A phenylalanine in a loop marks this site, which also takes in strands bearing aspartates and helices rich in leucine and isoleucine. The target is a polymerase beta nucleotidyltransferase domain-containing protein from Candidatus Berkelbacteria, possibly just one domain of it, and the binder is a nanobody. All structures and binding effects here are computed, not measured.

Target: MNLSQIKKKVIPILKSRQIAKAAIFGSYADRSSNKQSDIDILIDFGKNKHKKSLLDLIGLEQELTDATQTKVDLITYGSIYPPLKETIAKQQKTIL

Starting nanobody: EVQLVESGGGLVQAGGSLRLSCVASGIEFRTKERAWYRQPPGNERDWVATILLSTTYYADSVKGRFTVSRDNAKNTLYLQMNSLEPEDTATYYCWDYQLKIWGQGTLVTVSS

Predicted complex (target, then binder):
Amino acid sequence: MNLSQIKKKVIPILKSRQIAKAAIFGSYADRSSNKQSDIDILIDFGKNKHKKSLLDLIGLEQELTDATQTKVDLITYGSIYPPLKETIAKQQKTIL
Amino acid sequence: EVQLVESGGGLVQAGGSLRLSCVASGIEFRTKERAWYRQPPGNERDWVATILLSTTYYADSVKGRFTVSRDNAKNTLYLQMNSLEPEDTATYYCWDYQLKIWGQGTLVTVSS
Repeated sequence: MNLSQIKKKVIPILKSRQIAKAAIFGSYADRSSNKQSDIDILIDFGKNKHKKSLLDLIGLEQELTDATQTKVDLITYGSIYPPLKETIAKQQKTIL
Repeated sequence: EVQLVESGGGLVQAGGSLRLSCVASGIEFRTKERAWYRQPPGNERDWVATILLSTTYYADSVKGRFTVSRDNAKNTLYLQMNSLEPEDTATYYCWDYQLKIWGQGTLVTVSS
């Protein structure tokens, strides 16, 4: 599954969950992915972030995994160690 | 209770290798961002390496010598330390950025 195919399956689900910002990261962003690679996605709940829990993240992760038939790993931008944020911004591929 | 437990520290001669482990217990959910830090004697705790999702990042002082890996089935983070130098002597700590907890630490001593 290439980046374009991933975006087609992922973006509608993210929009239905009112996700403000999202990007592909890791092996799918740098084109080093194989059949065993997880789809790594960074998300931001935006103005709803104070209402969201780890359980919400797990639920969305499972929905995206089902839609892509590939293991999806999610993390929020707020969980990222701050000194890495600039490096992450250079490596990510924005999708929403 | 959710805990991080480090193990694998010990005494090793310069040039040697050790593998540290960090096991998360008391949780069934796999977390996505975890790091190794180290505190040399008499110094502050310094960042060593982070795994974020499937990508790894290293401090300049350990690049090429240390490797982070993860076993998701065991919820365990590893730090493979090769070509150890006396300057690597420290207590090594595991930190989970999503749970916001530290482990208790494991002491690594590298003798010349």

Numbering is sequential along each chain. Every change is made in the nanobody, and each mutant is built on and compared with the current lead, initially the starting design.

## Mutant 1

What does p.Glu33Thr/p.Tyr97Glu do? It gives a predicted loss. In the starting design, Glu33 of CDR1 rests on target Ile80 and hydrogen-bonds to the backbone of target Tyr81, while Tyr97 of CDR3 lies against that same tyrosine. The mutant has no reliable pose. Both grips on this loop may be gone, but their effects cannot be separated.

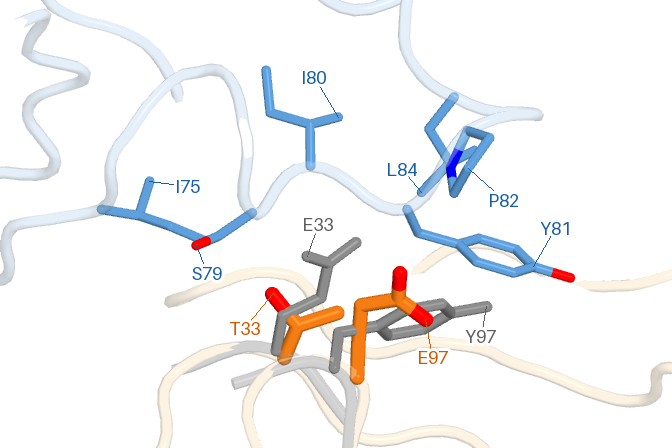
The p.Glu33Thr/p.Tyr97Glu changes near target Ile80 and Tyr81, with old side chains gray, new ones orange and target residues blue. Only one of the repeated predictions is pictured each time, with dashes for its possible hydrogen bonds; the text follows the consensus of the predictions, so the two can differ.

## Mutant 2

How does p.Tyr97Ala fare alone? The result is a predicted loss, and the starting design stays. Alanine removes the ring that met target Tyr81, and the complex can no longer be placed with confidence. At this stage, the interface probably depends on that aromatic contact.

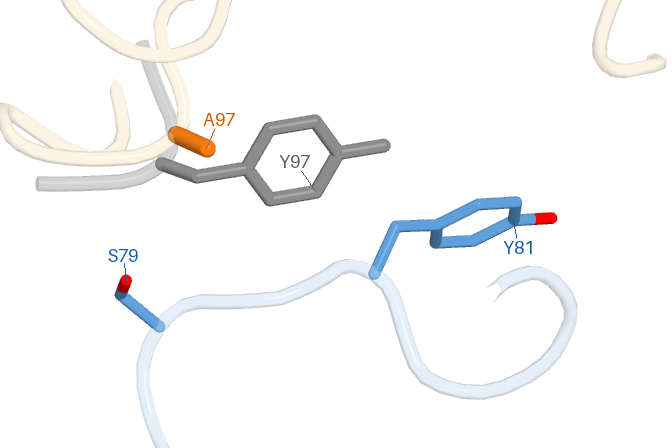
The p.Tyr97Ala change beside target Ser79 and Tyr81.

## Mutant 3

What follows from p.Thr55Ile in CDR2? A predicted gain makes this the current lead. Threonine touched target Phe25, and isoleucine keeps that contact while also reaching target Ile88. A nonpolar side chain plausibly suits these greasy neighbours better than a hydroxyl. Nearby packing shifts as well, and the gain comes despite lost hydrogen bonds from binder Ser54 to target Asp40 and from binder Tyr57 to target Gln91.

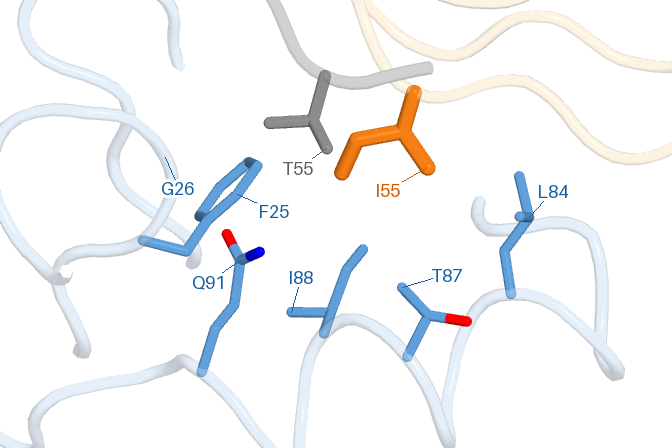
The p.Thr55Ile change among target Phe25, Ile88 and Gln91.

## Mutant 4

Where does p.Phe29Tyr/p.Gln98Glu leave the design? It brings a predicted gain, and both changes are kept. In CDR1, Tyr29 lies on target Leu54 and Ile58 just as phenylalanine did. In CDR3, Gln98 touched target Leu54, whereas Glu98 only grazes target Leu74. Binder Lys32 is no longer close to target Lys71, which may ease repulsion, but the changed residues' own contacts do not explain the gain.

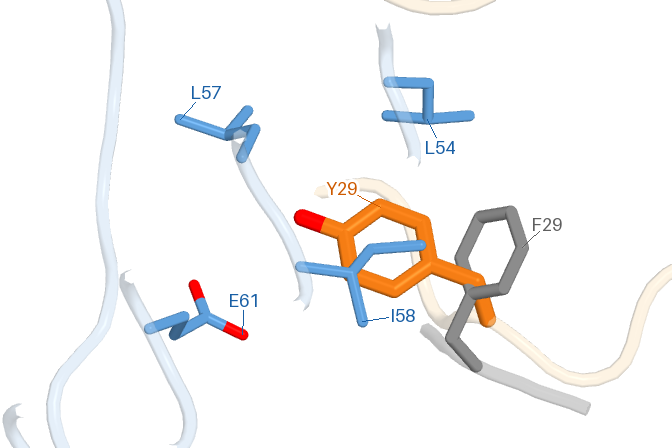
The p.Phe29Tyr change next to target Leu54 and Ile58.

## Mutant 5

What comes of p.Arg30Trp/p.Glu33Asn/p.Leu53Phe/p.Tyr97Ala? Together they yield a predicted gain and become the current lead.

In CDR2, Leu53 touched target Phe25, Asp40 and Asp73. The broader Phe53 keeps these and extends over the strands to target Ile41, Leu42, Leu74 and Ile75. Binder Asn33 gives up glutamate's hold on target Ile80 and Tyr81, instead touching Ile75 and hydrogen-bonding to the backbone and side chain of Ser79. Binder Ala97 also meets target Ser79, so this new arrangement may be why the ring missed in mutant 2 is now dispensable.

Trp30 makes no lasting contact. It removes an arginine from near target Lys71, although binder Lys32 moves back toward that charge. No single change can be credited from this mutant alone.

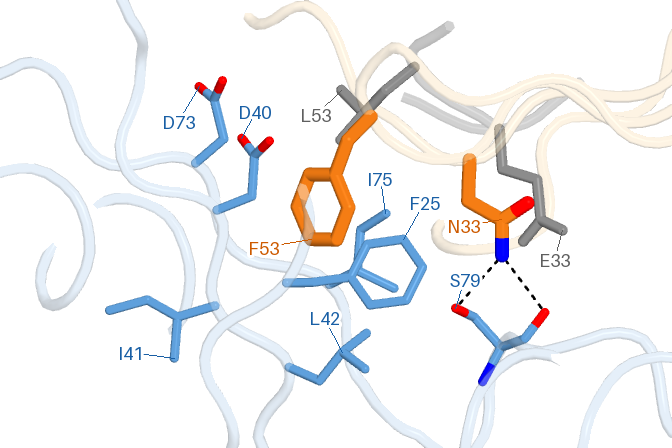
The p.Leu53Phe/p.Glu33Asn changes with target Phe25, Asp40, Asp73, Ile75 and Ser79.

## Mutant 6

What is the effect of p.Asn33Ser/p.Arg34Met/p.Ala97Tyr/p.Glu98Gln? A large predicted loss follows. In the current lead, Glu98 now hydrogen-bonds to target Thr76, backbone included, and to Ser79. Gln98 merely touches Ser79. Binder Ser33 keeps the bond to that serine's backbone but not to its side chain. Binder Tyr97 regains target Tyr81, and position 34 makes no lasting contact either way. The weakened hydrogen-bond network is the likeliest cause.

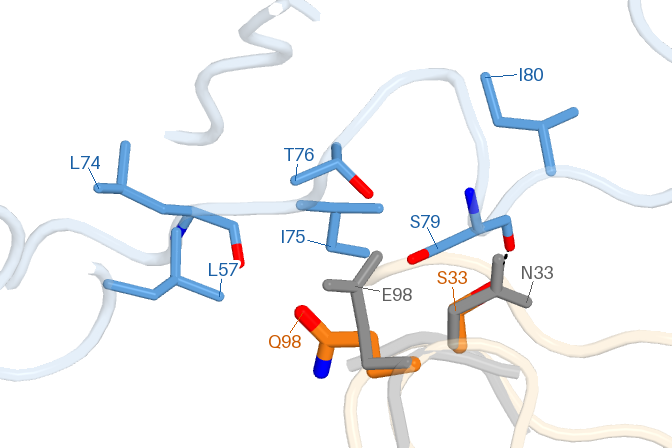
The p.Glu98Gln/p.Asn33Ser changes around target Ile75, Thr76 and Ser79.

## Mutant 7

How does p.Trp30Arg/p.Arg34Met/p.Leu52Ile/p.Ile55Val compare? It is a predicted gain, and all four changes carry forward. Binder positions 30 and 34 have no stable contact before or after. Leu52 of CDR2 sat against target Phe25, Ile75 and Ile88, which Ile52 only brushes. Binder Val55 retains target Phe25, and binder Tyr57 picks up target Ile88. The loop may settle more comfortably, but the contacts offer no clear explanation.

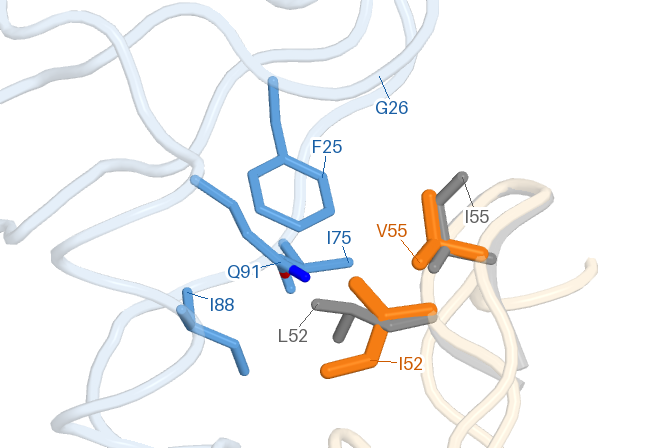
The p.Leu52Ile/p.Ile55Val changes facing target Phe25, Ile75 and Ile88.

## Mutant 8

What happens with p.Tyr29Asp/p.Lys32Glu/p.Phe53Pro/p.Tyr57Phe? The predicted loss is large, and no dependable pose emerges. Asp29 puts a charge where a ring met target Leu54 and Ile58. Glu32 replaces a lysine beside target Asp73, inviting repulsion. Pro53 lacks the aromatic face that covered the strands, and Phe57 lacks the hydroxyl for bonding to target Gln91. Any of these could contribute.

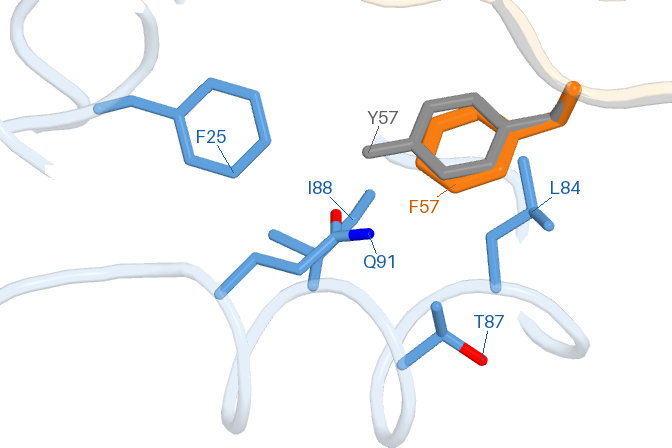
The p.Tyr57Phe change near target Leu84, Ile88 and Gln91, with the mutant laid onto the earlier design's pose.

## Mutant 9

What does p.Phe53Leu do by itself? It causes a large predicted loss. Leucine still touches target Asp40, Asp73 and Ile75, but misses Phe25 and Leu74. Binder Ile52 and Tyr57 gain some packing, while binder Lys32, Glu98 and Leu99 lose their contacts with target Asp73, Thr76 and Leu54, respectively. This isolates position 53, and suggests that its ring both fills the site and steadies the surrounding interface.

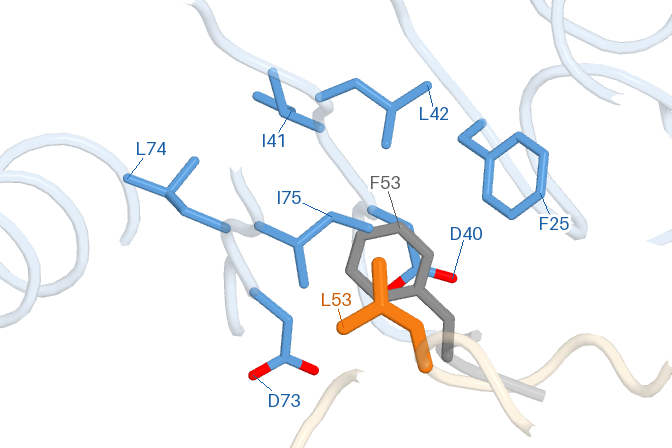
The p.Phe53Leu change over target Phe25, Asp40, Asp73, Leu74 and Ile75.

## Mutant 10

How does the design respond to p.Phe53Val/p.Val55Leu/p.Tyr57Phe/p.Glu98Ser? With a large predicted loss. Val53 falls short of target Phe25 and Leu74, although binder Leu55 keeps position 55 in touch with Phe25. Binder Phe57 stays on target Leu84 and Ile88 and adds Thr87, but loses the Gln91 hydrogen bond. The short Ser98 forfeits glutamate's bonds to target Thr76 and Ser79. A new salt bridge from binder Arg30 to target Asp73 does not make up the difference.

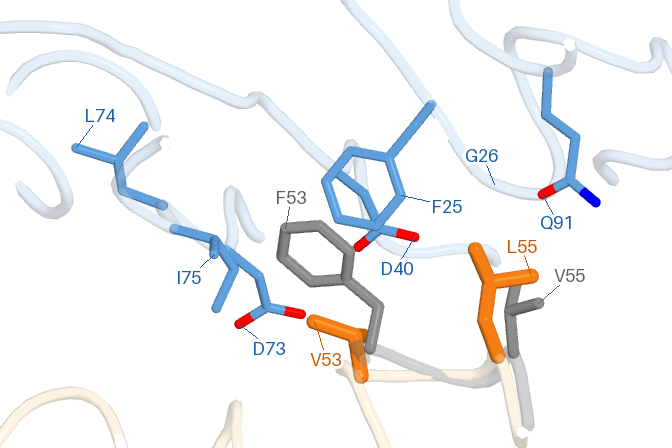
The p.Phe53Val/p.Val55Leu changes beside target Phe25, Asp73 and Ile75.

## Mutant 11

What about p.Tyr29Asp/p.Phe53Glu/p.Val55Leu/p.Tyr57Phe? This set shows a large predicted loss, with no trustworthy placement of the nanobody. Glu53 would bring a negative charge to target Asp40 and Asp73, and Asp29 would face the nonpolar target Leu54 and Ile58. These mismatches seem likelier causes than the milder changes at binder positions 55 and 57, though none is isolated.

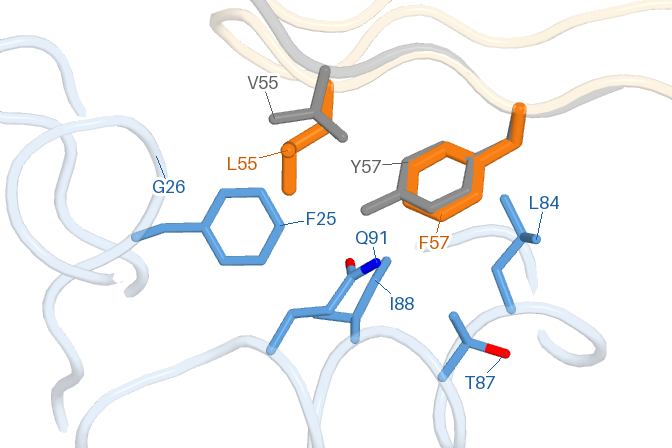
The p.Tyr57Phe/p.Val55Leu changes near target Phe25, Ile88 and Gln91, with the mutant laid onto the earlier design's pose.

## Mutant 12

What results from p.Tyr29Leu/p.Phe53Ser/p.Tyr57Gln/p.Ala97Met? The outcome is a large predicted loss, and the pose is uncertain. The binder gives up the rings that covered target Leu54 and Ile58, the strands, and the helix bearing Leu84. Met97 also adds bulk where alanine met target Ser79. Losing so much aromatic surface probably matters, but the blame cannot be divided.

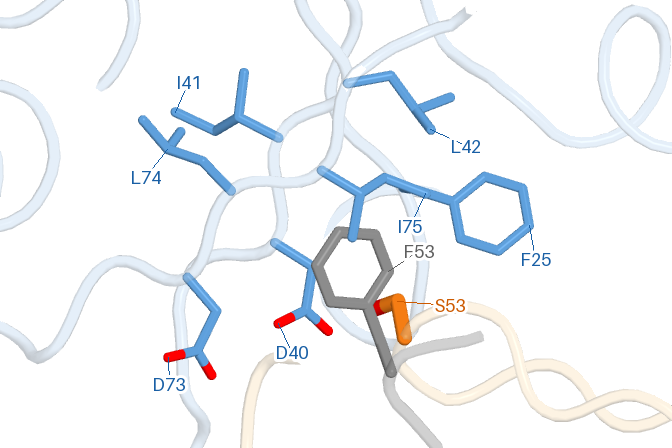
The p.Phe53Ser change by target Phe25, Asp40 and Ile75, with the mutant laid onto the earlier design's pose.

## Mutant 13

How does p.Phe53Leu/p.Ser54Arg perform? It comes out as a large predicted loss. Binder Ser54 had no lasting contact, whereas Arg54 forms salt bridges with target Asp38, Asp40 and Asp73. Yet Leu53 again misses target Phe25 and Leu74. Since leucine alone was costly, the arginine need not be harmful, but its charge pairing fails to replace the ring.

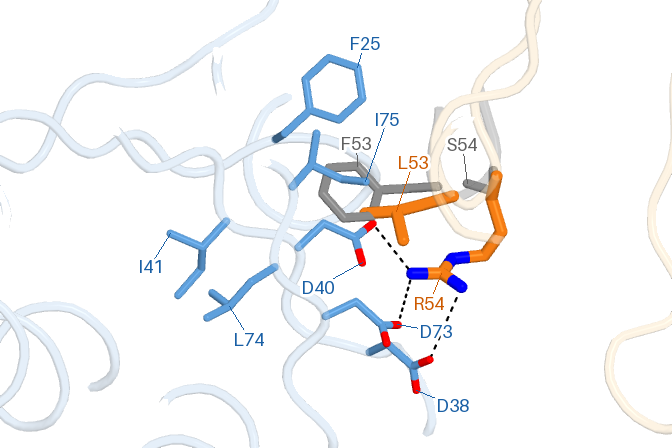
The p.Phe53Leu/p.Ser54Arg changes with target Phe25, Asp38, Asp40 and Asp73.

## Mutant 14

What does p.Phe53Ile bring on its own? A large predicted loss is the result. Like leucine and valine, isoleucine touches target Asp40, Asp73 and Ile75 without reaching Phe25 or Leu74. Added packing by binder Ile52 and Tyr57 does not compensate. Being hydrophobic appears insufficient here, and the reach and flatness of the ring probably count.

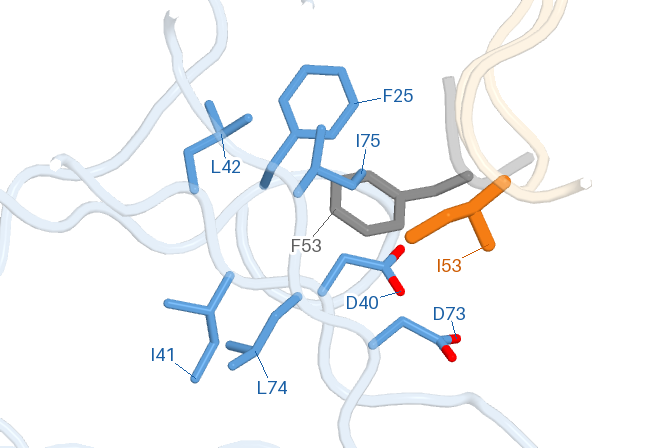
The p.Phe53Ile change among target Phe25, Asp73, Leu74 and Ile75.

## Mutant 15

What do p.Tyr29Ile/p.Lys32Arg do to CDR1? They produce a large predicted loss, leaving no credible pose even with binder Phe53 intact. Isoleucine may cover target Leu54 and Ile58 less well than tyrosine. Arginine keeps lysine's charge, but its wider tip may fit poorly beside target Asp73. Either change, or both, could be responsible.

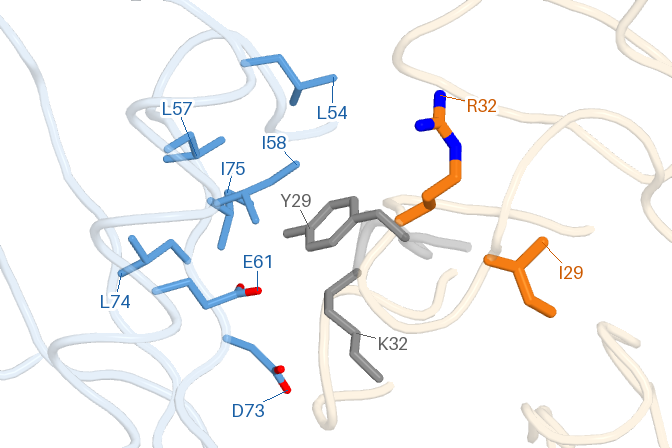
The p.Lys32Arg/p.Tyr29Ile changes near target Leu54, Ile58 and Asp73.

## Mutant 16

Where does p.Phe53Leu/p.Tyr57Gln/p.Glu98Leu/p.Leu99Arg land? It registers a large predicted loss, and the binding mode is unresolved. Besides the costly Leu53, Gln57 removes the ring from target Leu84 and Ile88. In CDR3, the side chain of Leu98 cannot hydrogen-bond to target Thr76 or Ser79, and Arg99 places a charge where leucine met target Leu54. Their separate effects are unknown.

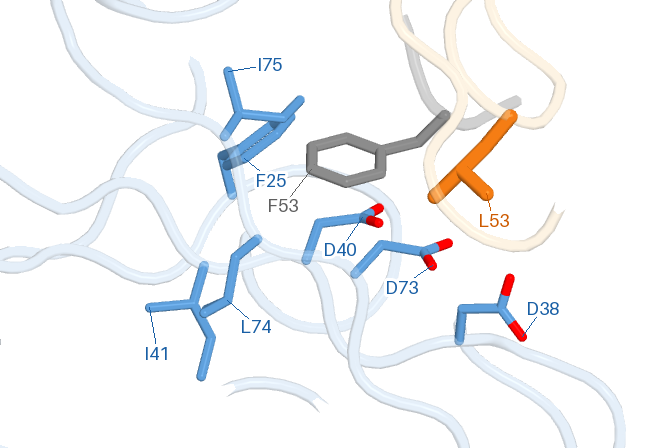
The p.Phe53Leu change beside target Phe25, Asp40, Asp73 and Ile75.

## What the target wants

Mutant 7 is the best design overall, with a confidently modelled interface and a large predicted gain over the start. Its net changes are p.Phe29Tyr/p.Glu33Asn/p.Arg34Met/p.Leu52Ile/p.Leu53Phe/p.Thr55Val/p.Tyr97Ala/p.Gln98Glu.

Final nanobody: EVQLVESGGGLVQAGGSLRLSCVASGIEYRTKNMAWYRQPPGNERDWVATIIFSVTYYADSVKGRFTVSRDNAKNTLYLQMNSLEPEDTATYYCWDAELKIWGQGTLVTVSS

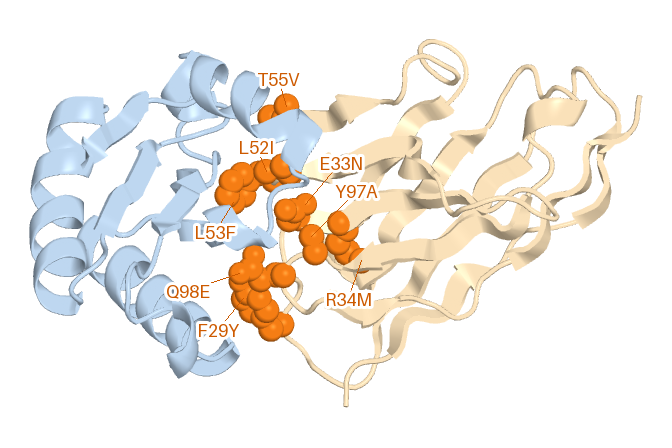
The whole final complex, with the target pale blue, the binder pale orange and side chains that differ from the start as orange spheres.

The predictions most clearly favor phenylalanine at binder position 53, spanning target Phe25 and the strand from Asp73 to Ile75. They also favor a compact nonpolar residue, isoleucine or valine, at binder position 55 against Phe25.

Support for the other positions comes mostly from combined changes. The predictions favor binder Asn33 and Glu98 as hydrogen-bond partners for target Ser79, with Glu98 also holding Thr76 and a small Ala97 alongside. They lean toward an aromatic ring at binder position 29 on target Leu54 and Ile58, and toward Tyr57, whose ring covers target Leu84 and Ile88 while it hydrogen-bonds to Gln91. Binder Lys32 meets target Asp73, while binder Trp47, Thr50 and Leu99 supply further packing.

In the models, the things to avoid are smaller or nonaromatic side chains at binder position 53, acids facing the target's aspartates or nonpolar helix surface, and removal of the hydrogen bonds to Thr76 and Ser79. Added salt bridges are not predicted to make up for lost aromatic packing.